Side-chain replacements in a minibinder for a J domain-containing protein

The target is a J domain-containing protein from Spirochaetota bacterium.

Target sequence: MPHSFGGCILNENRIKEIAEAAKILGLPERATLQVIKDRYRELVKKWHPDSGSKNEKECREMIRKINKAYKIITDFINNYKYPLSGDAILDEEAYIQRRFGNDPIWS

Starting minibinder sequence: SKADILSVAGYVGRTGASIIAALPSEELAKRVAETVRNTLTLVARKVEAGSDRDLDQAWDLLEALMQNLNKVEEANQ

All structures and binding effects described here are predicted by computation rather than measured in a laboratory.

1. The first candidate changes binder tryptophan 59 to phenylalanine. The tryptophan, on helix 3, lies against the target's Arg41 and Lys45. The replacement is predicted to be strongly deleterious, and the starting design remains the current lead. No reliable complex emerges, perhaps because the smaller ring covers too little of those long, positively charged side chains.

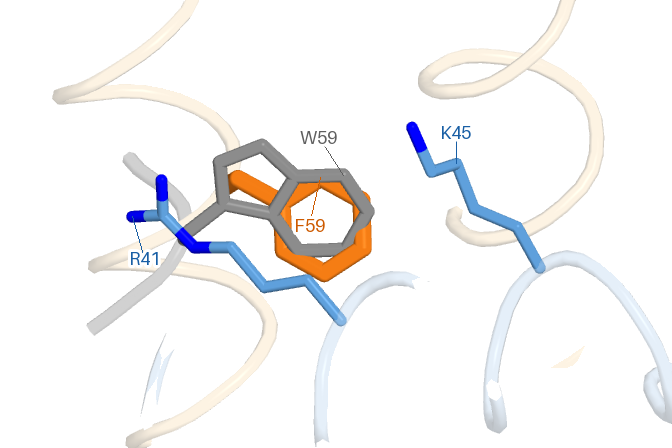
Tryptophan 59 to phenylalanine beside target Arg41 and Lys45, with the old side chain gray, the new one orange and target residues blue. In every panel, a dashed line is a polar contact in that particular model; the text goes by what most predictions agree on, which may be fewer bonds.

2. On the same helix, glutamate 73 to tyrosine replaces a salt-bridge partner of target Arg64. This candidate is predicted to bind more weakly and is dropped. Its placement is uncertain, but losing a negative charge beside an arginine is a plausible cause.

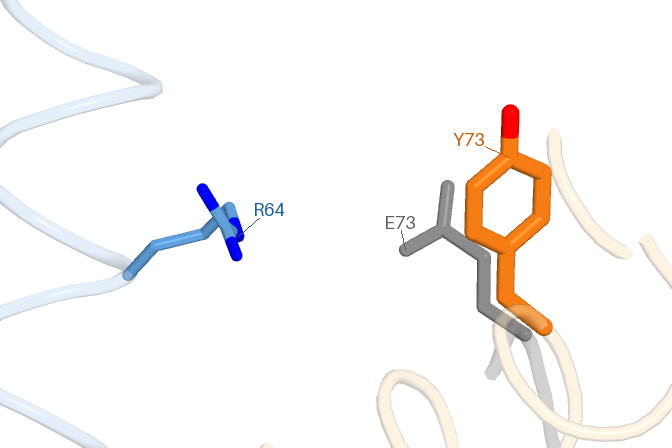
Glutamate 73 to tyrosine, with target Arg64.

3. Two replacements come together: aspartate 60 to isoleucine and glutamate 63 to tyrosine. The aspartate forms salt bridges with target Lys37 and Arg41, while the glutamate rests against target Tyr40 and Tyr70. The predicted effect is strongly negative, so the pair is discarded. There is no dependable binding geometry to inspect. Isoleucine cannot form salt bridges, but this candidate alone cannot apportion blame.

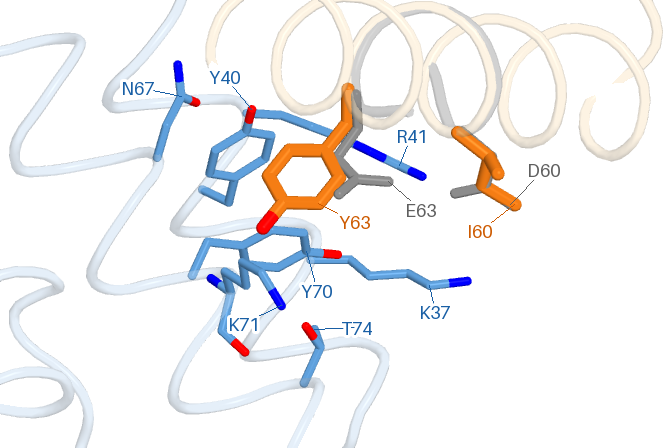
Aspartate 60 to isoleucine and glutamate 63 to tyrosine, overlaid on the earlier pose near target Lys37, Tyr40, Arg41 and Tyr70.

4. On helix 1, arginine 14 to alanine shortens a side chain that pairs with Asp50 in a target loop. This is predicted to impair binding and is not kept. The binder cannot be positioned with confidence, and alanine presumably lacks the reach and polarity to engage the loop.

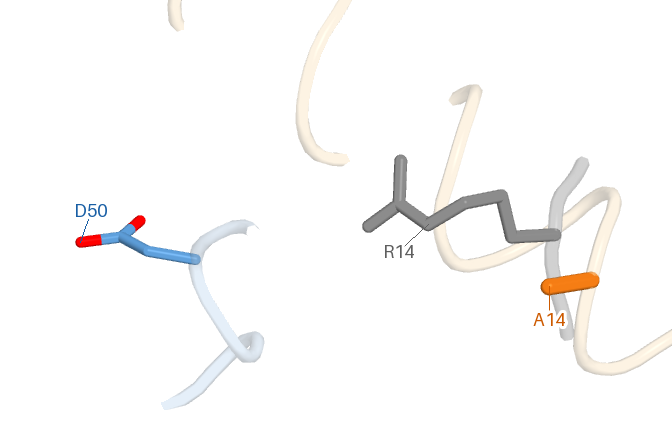
Arginine 14 to alanine, with target Asp50.

5. This candidate combines threonine 15 to valine with asparagine 70 to glutamine. The old residues only graze target Arg60 and Asn67, respectively. It is predicted to bind much more tightly and becomes the current lead. Val15 settles against target Arg60, while Gln70 lies along target Arg64 and hydrogen-bonds to its backbone and to target Asn67. Binder Arg14 also trades its Asp50 salt bridge for contacts with target Ser51 and the Pro49 backbone. Firming up two marginal contacts probably helps, though neither replacement can be credited separately.

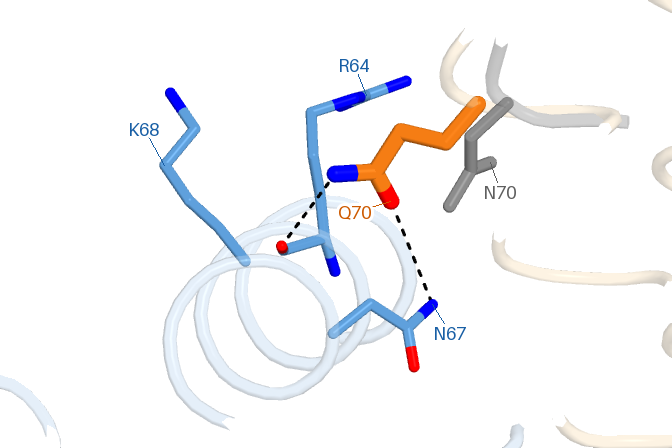
Asparagine 70 to glutamine, with target Arg64, Asn67 and Lys68.

6. Asparagine 68 to lysine alters a helix 3 position with no persistent target contact. The replacement is predicted to be beneficial and joins the current lead. The lysine makes no lasting contact either. Elsewhere, binder Ser18 gains a hydrogen bond to target Arg60, and binder Val8 loses touch with target Lys45. The contacts offer no clear explanation, although lysine's greater preference for helices could contribute.

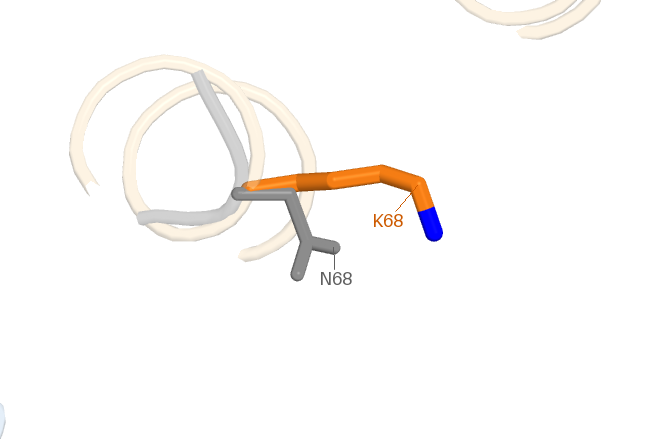
Asparagine 68 to lysine, with no target residue near enough to show.

7. Serine 7 to glutamine changes a helix 1 residue that touches and hydrogen-bonds to target His48. The predicted effect is negative, and serine stays. Glutamine still touches His48 but makes no hydrogen bond. Binder Arg14 also loses its contacts with target Pro49 and Ser51, and binder Ser18 its bond to target Arg60. That wider loosening of helix 1 may matter more than any single bond.

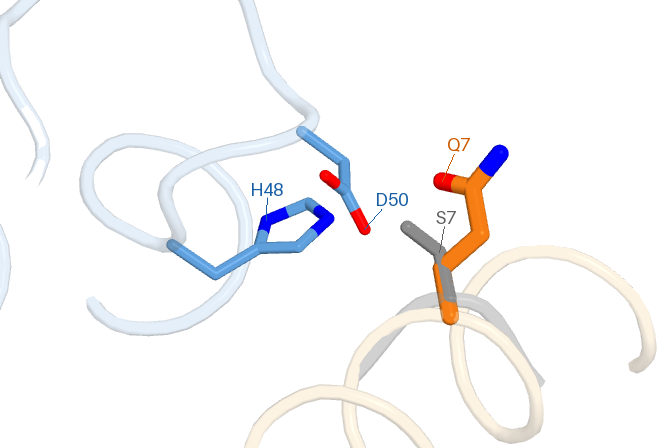
Serine 7 to glutamine, with target His48 and Asp50.

8. The next candidate pairs serine 7 to lysine with glutamine 70 to aspartate. The serine bonds to target His48, and the glutamine to target Asn67 and the Arg64 backbone. Together the replacements are predicted to be neutral, leaving the current lead in place. Lys7 touches His48 without a hydrogen bond, Asp70 only brushes Arg64 and Asn67, and binder Ser18 loses its bond to target Arg60. These bonds therefore look dispensable here. Unlike in candidate 7, binder Arg14 keeps its loop contacts, which may explain the difference.

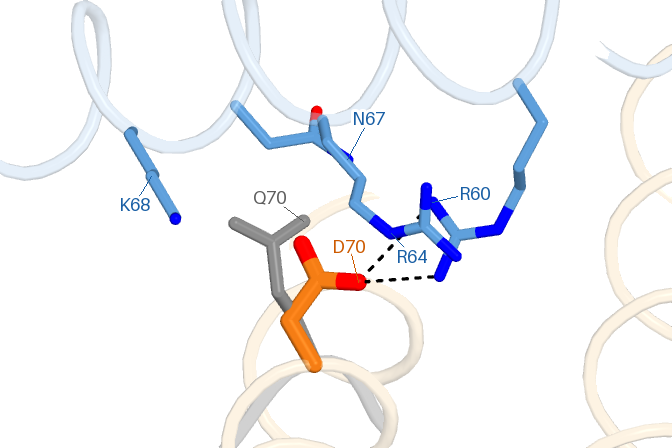
Glutamine 70 to aspartate, with target Arg60, Arg64, Asn67 and Lys68.

9. Glutamate 63 to aspartate shortens the side chain lying against target Tyr40 and Tyr70. Predicted binding is essentially unchanged, and the replacement is not adopted. Asp63 keeps Tyr40, gives up Tyr70 and forms a salt bridge with target Arg41. Binder Gln70 gains packing against target Asn67, while binder Gln67 loses it against target Lys71. The gains and losses seem to cancel.

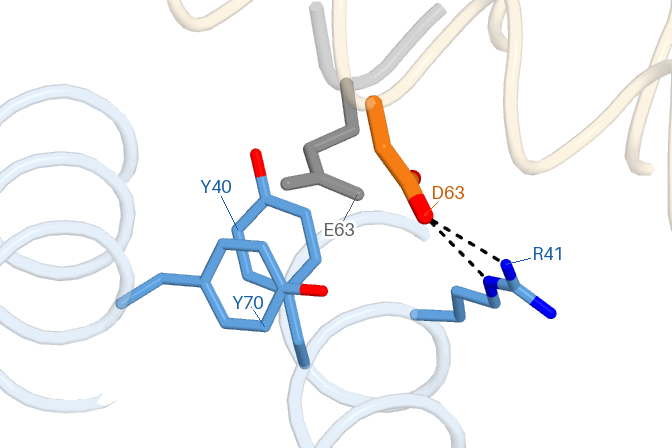
Glutamate 63 to aspartate, with target Tyr40, Arg41 and Tyr70.

10. Glutamate 63 to tyrosine now appears alone, at that same contact with target Tyr40 and Tyr70. It is predicted to improve binding, giving a new current lead. Tyr63 touches both tyrosines, and an aromatic ring plausibly suits them better than a carboxylate does. Salt bridges appear from binder Asp56 to target Lys37 and from binder Glu74 to target Lys68. Meanwhile, binder Met66 leaves target Val44, and binder Gln70 loses its bond to the Arg64 backbone. This points to Ile60 as the likelier problem in candidate 3, although the background differs.

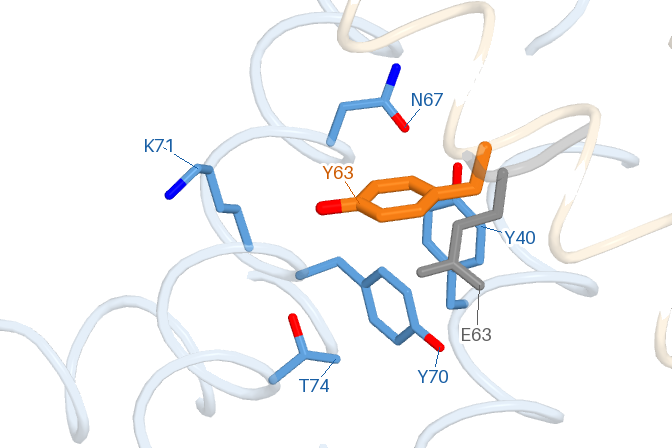
Glutamate 63 to tyrosine, with target Tyr40, Asn67, Tyr70, Lys71 and Thr74.

11. On helix 1, tyrosine 11 to histidine swaps out a ring that spans target His48, Pro49 and Ile63. The candidate is predicted to bind more weakly and is set aside. His11 touches and hydrogen-bonds to His48 but misses the other two. Binder Ser7 also loses His48, and binder Arg14 its bond to the Pro49 backbone. The new hydrogen bond apparently cannot make up for the larger ring's hydrophobic coverage.

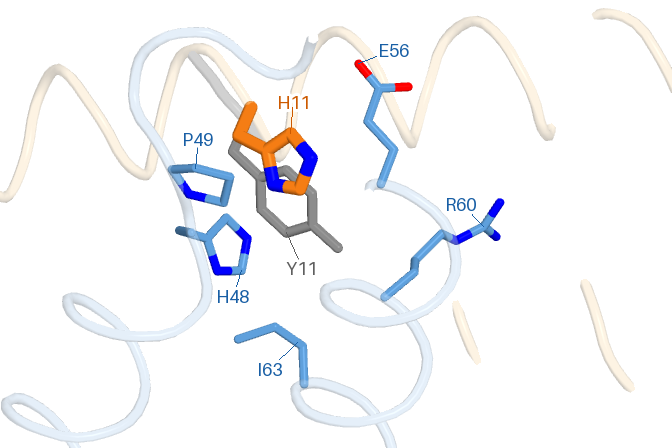
Tyrosine 11 to histidine, with target His48, Pro49 and Ile63.

12. Glutamine 70 to aspartate is tried by itself, where the glutamine now simply rests against target Arg64. The change is predicted to be neutral, so glutamine is retained. Asp70 forms a salt bridge with Arg64, which seems worth about as much as the packing it replaces.

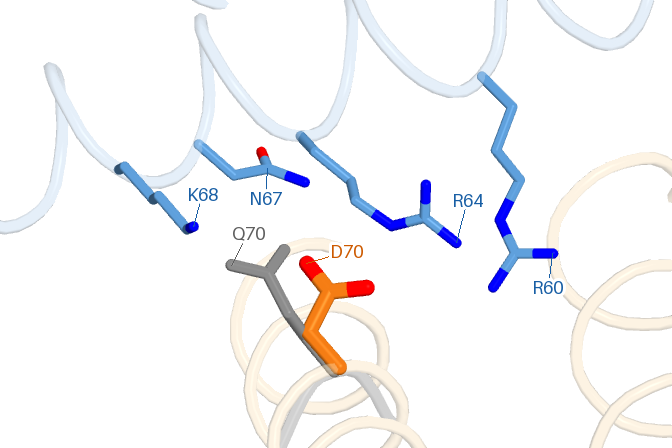
Glutamine 70 to aspartate, with target Arg60, Arg64, Asn67 and Lys68.

13. Here arginine 14 to glutamine accompanies tryptophan 59 to aspartate. The arginine bonds to the target's Pro49 backbone, touches Ser51 and pairs with Glu56, while the tryptophan covers target Arg41 and Lys45. The combination is predicted to impair binding severely and is rejected. No trustworthy arrangement is found. Either change could be responsible, but together with candidate 1 this suggests that position 59 needs a broad ring, even beside positive charges.

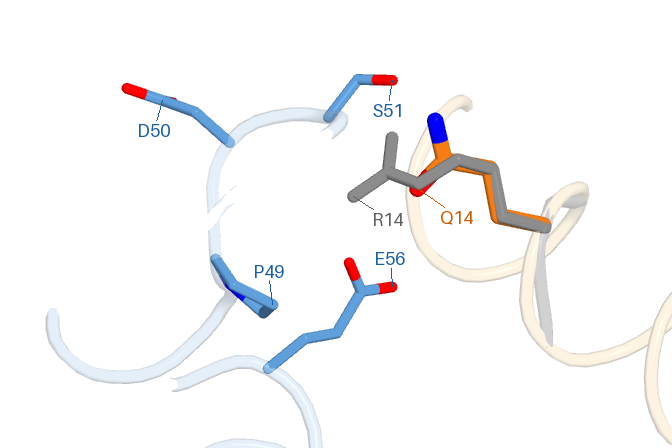
Arginine 14 to glutamine, overlaid on the earlier pose near target Pro49, Asp50, Ser51 and Glu56.

14. This candidate makes two replacements, aspartate 4 to glutamine and aspartate 56 to leucine. Binder Asp4 lies against target Lys45 and pairs with its charge. Binder Asp56 forms salt bridges with target Lys37 and Arg41, plus a backbone hydrogen bond to Arg41. The predicted effect is strongly negative, and both aspartates stay. The complex is too uncertain to interpret. Removing two acids from a basic surface is the likely cause, with their individual shares unknown.

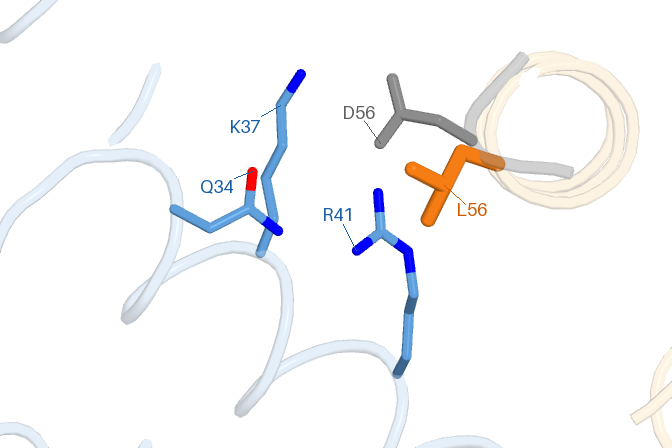
Aspartate 56 to leucine, with target Gln34, Lys37 and Arg41.

15. Arginine 14 to tyrosine is combined with tyrosine 63 to valine. The arginine engages target Pro49, Ser51 and Glu56, and the original tyrosine sits against target Tyr40 and Tyr70. The pair is predicted to be deleterious and is not carried forward. Tyr14 touches and hydrogen-bonds to Glu56 only, while Val63 still reaches both tyrosines. Binder Met66 and Gln70 gain contacts, but the salt bridges from binder Asp56 to target Lys37 and binder Glu74 to target Lys68 disappear. The lost loop contacts, the smaller residue at 63, or both could be at fault.

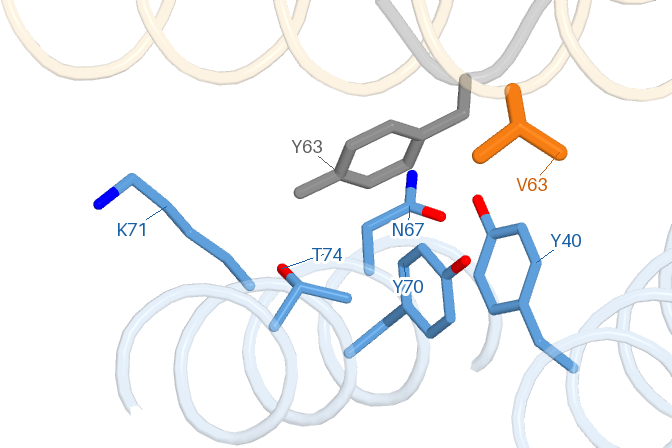
Tyrosine 63 to valine, with target Tyr40, Asn67, Tyr70, Lys71 and Thr74.

16. Aspartate 60 to tyrosine replaces a salt-bridge partner of target Lys37 and Arg41. This candidate is predicted to bind more weakly, so the current lead stands. Tyr60 finds no stable partner, and binder Asp56 also loses target Lys37, although binder Tyr63 picks up target Lys71. As candidate 3 suggested, this position probably needs its negative charge.

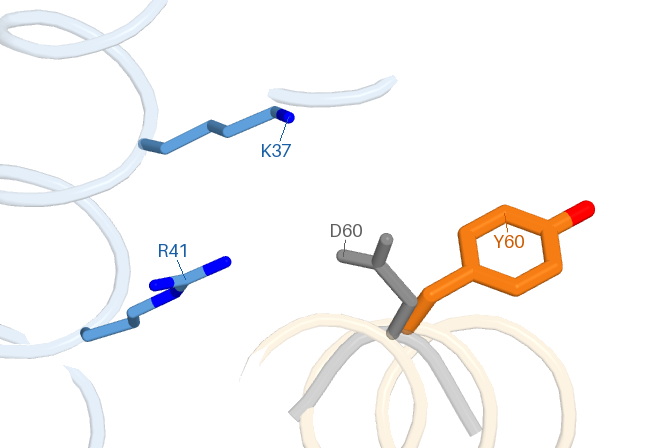
Aspartate 60 to tyrosine, with target Lys37 and Arg41.

The best design overall is candidate 10, which is predicted to bind much more tightly than the starting design and has a confidently modelled interface. It carries threonine 15 to valine, glutamate 63 to tyrosine, asparagine 68 to lysine and asparagine 70 to glutamine.

Final sequence: SKADILSVAGYVGRVGASIIAALPSEELAKRVAETVRNTLTLVARKVEAGSDRDLDQAWDLLYALMQKLQKVEEANQ

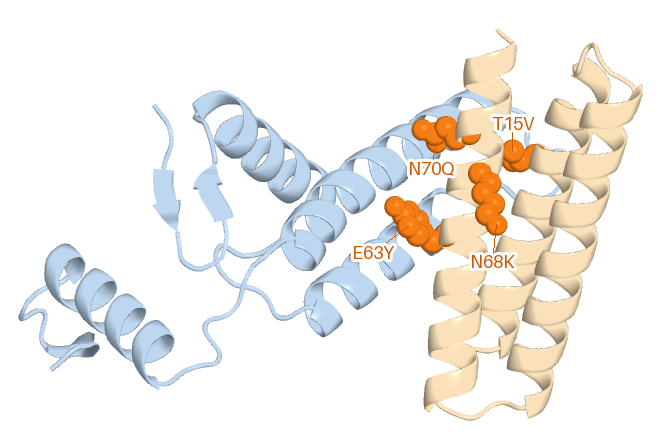
The final complex, with the target pale blue, the binder pale orange and side chains that differ from the start as orange spheres.

For this target, the predictions favor acids facing its basic side chains: binder Asp56 and Asp60 at Lys37 and Arg41, Asp4 at Lys45, and Glu73 at Arg60 and Arg64. The evidence is clearest for positions 60 and 73, each changed alone. They also favor large aromatic rings, with binder Trp59 across target Arg41 and Lys45, Tyr63 against Tyr40 and Tyr70, and Tyr11 over His48, Pro49 and Ile63. Binder position 14 does best with arginine, which reaches the target's Pro49 backbone, Ser51 and Glu56.

Binder Val15 and Gln70 are favored as a pair, though position 70 accepts aspartate about equally well. Lys68 is favored without a direct contact to explain it. The predictions argue against neutralizing the interface acids, shrinking the rings, replacing Arg14 or putting glutamine at position 7.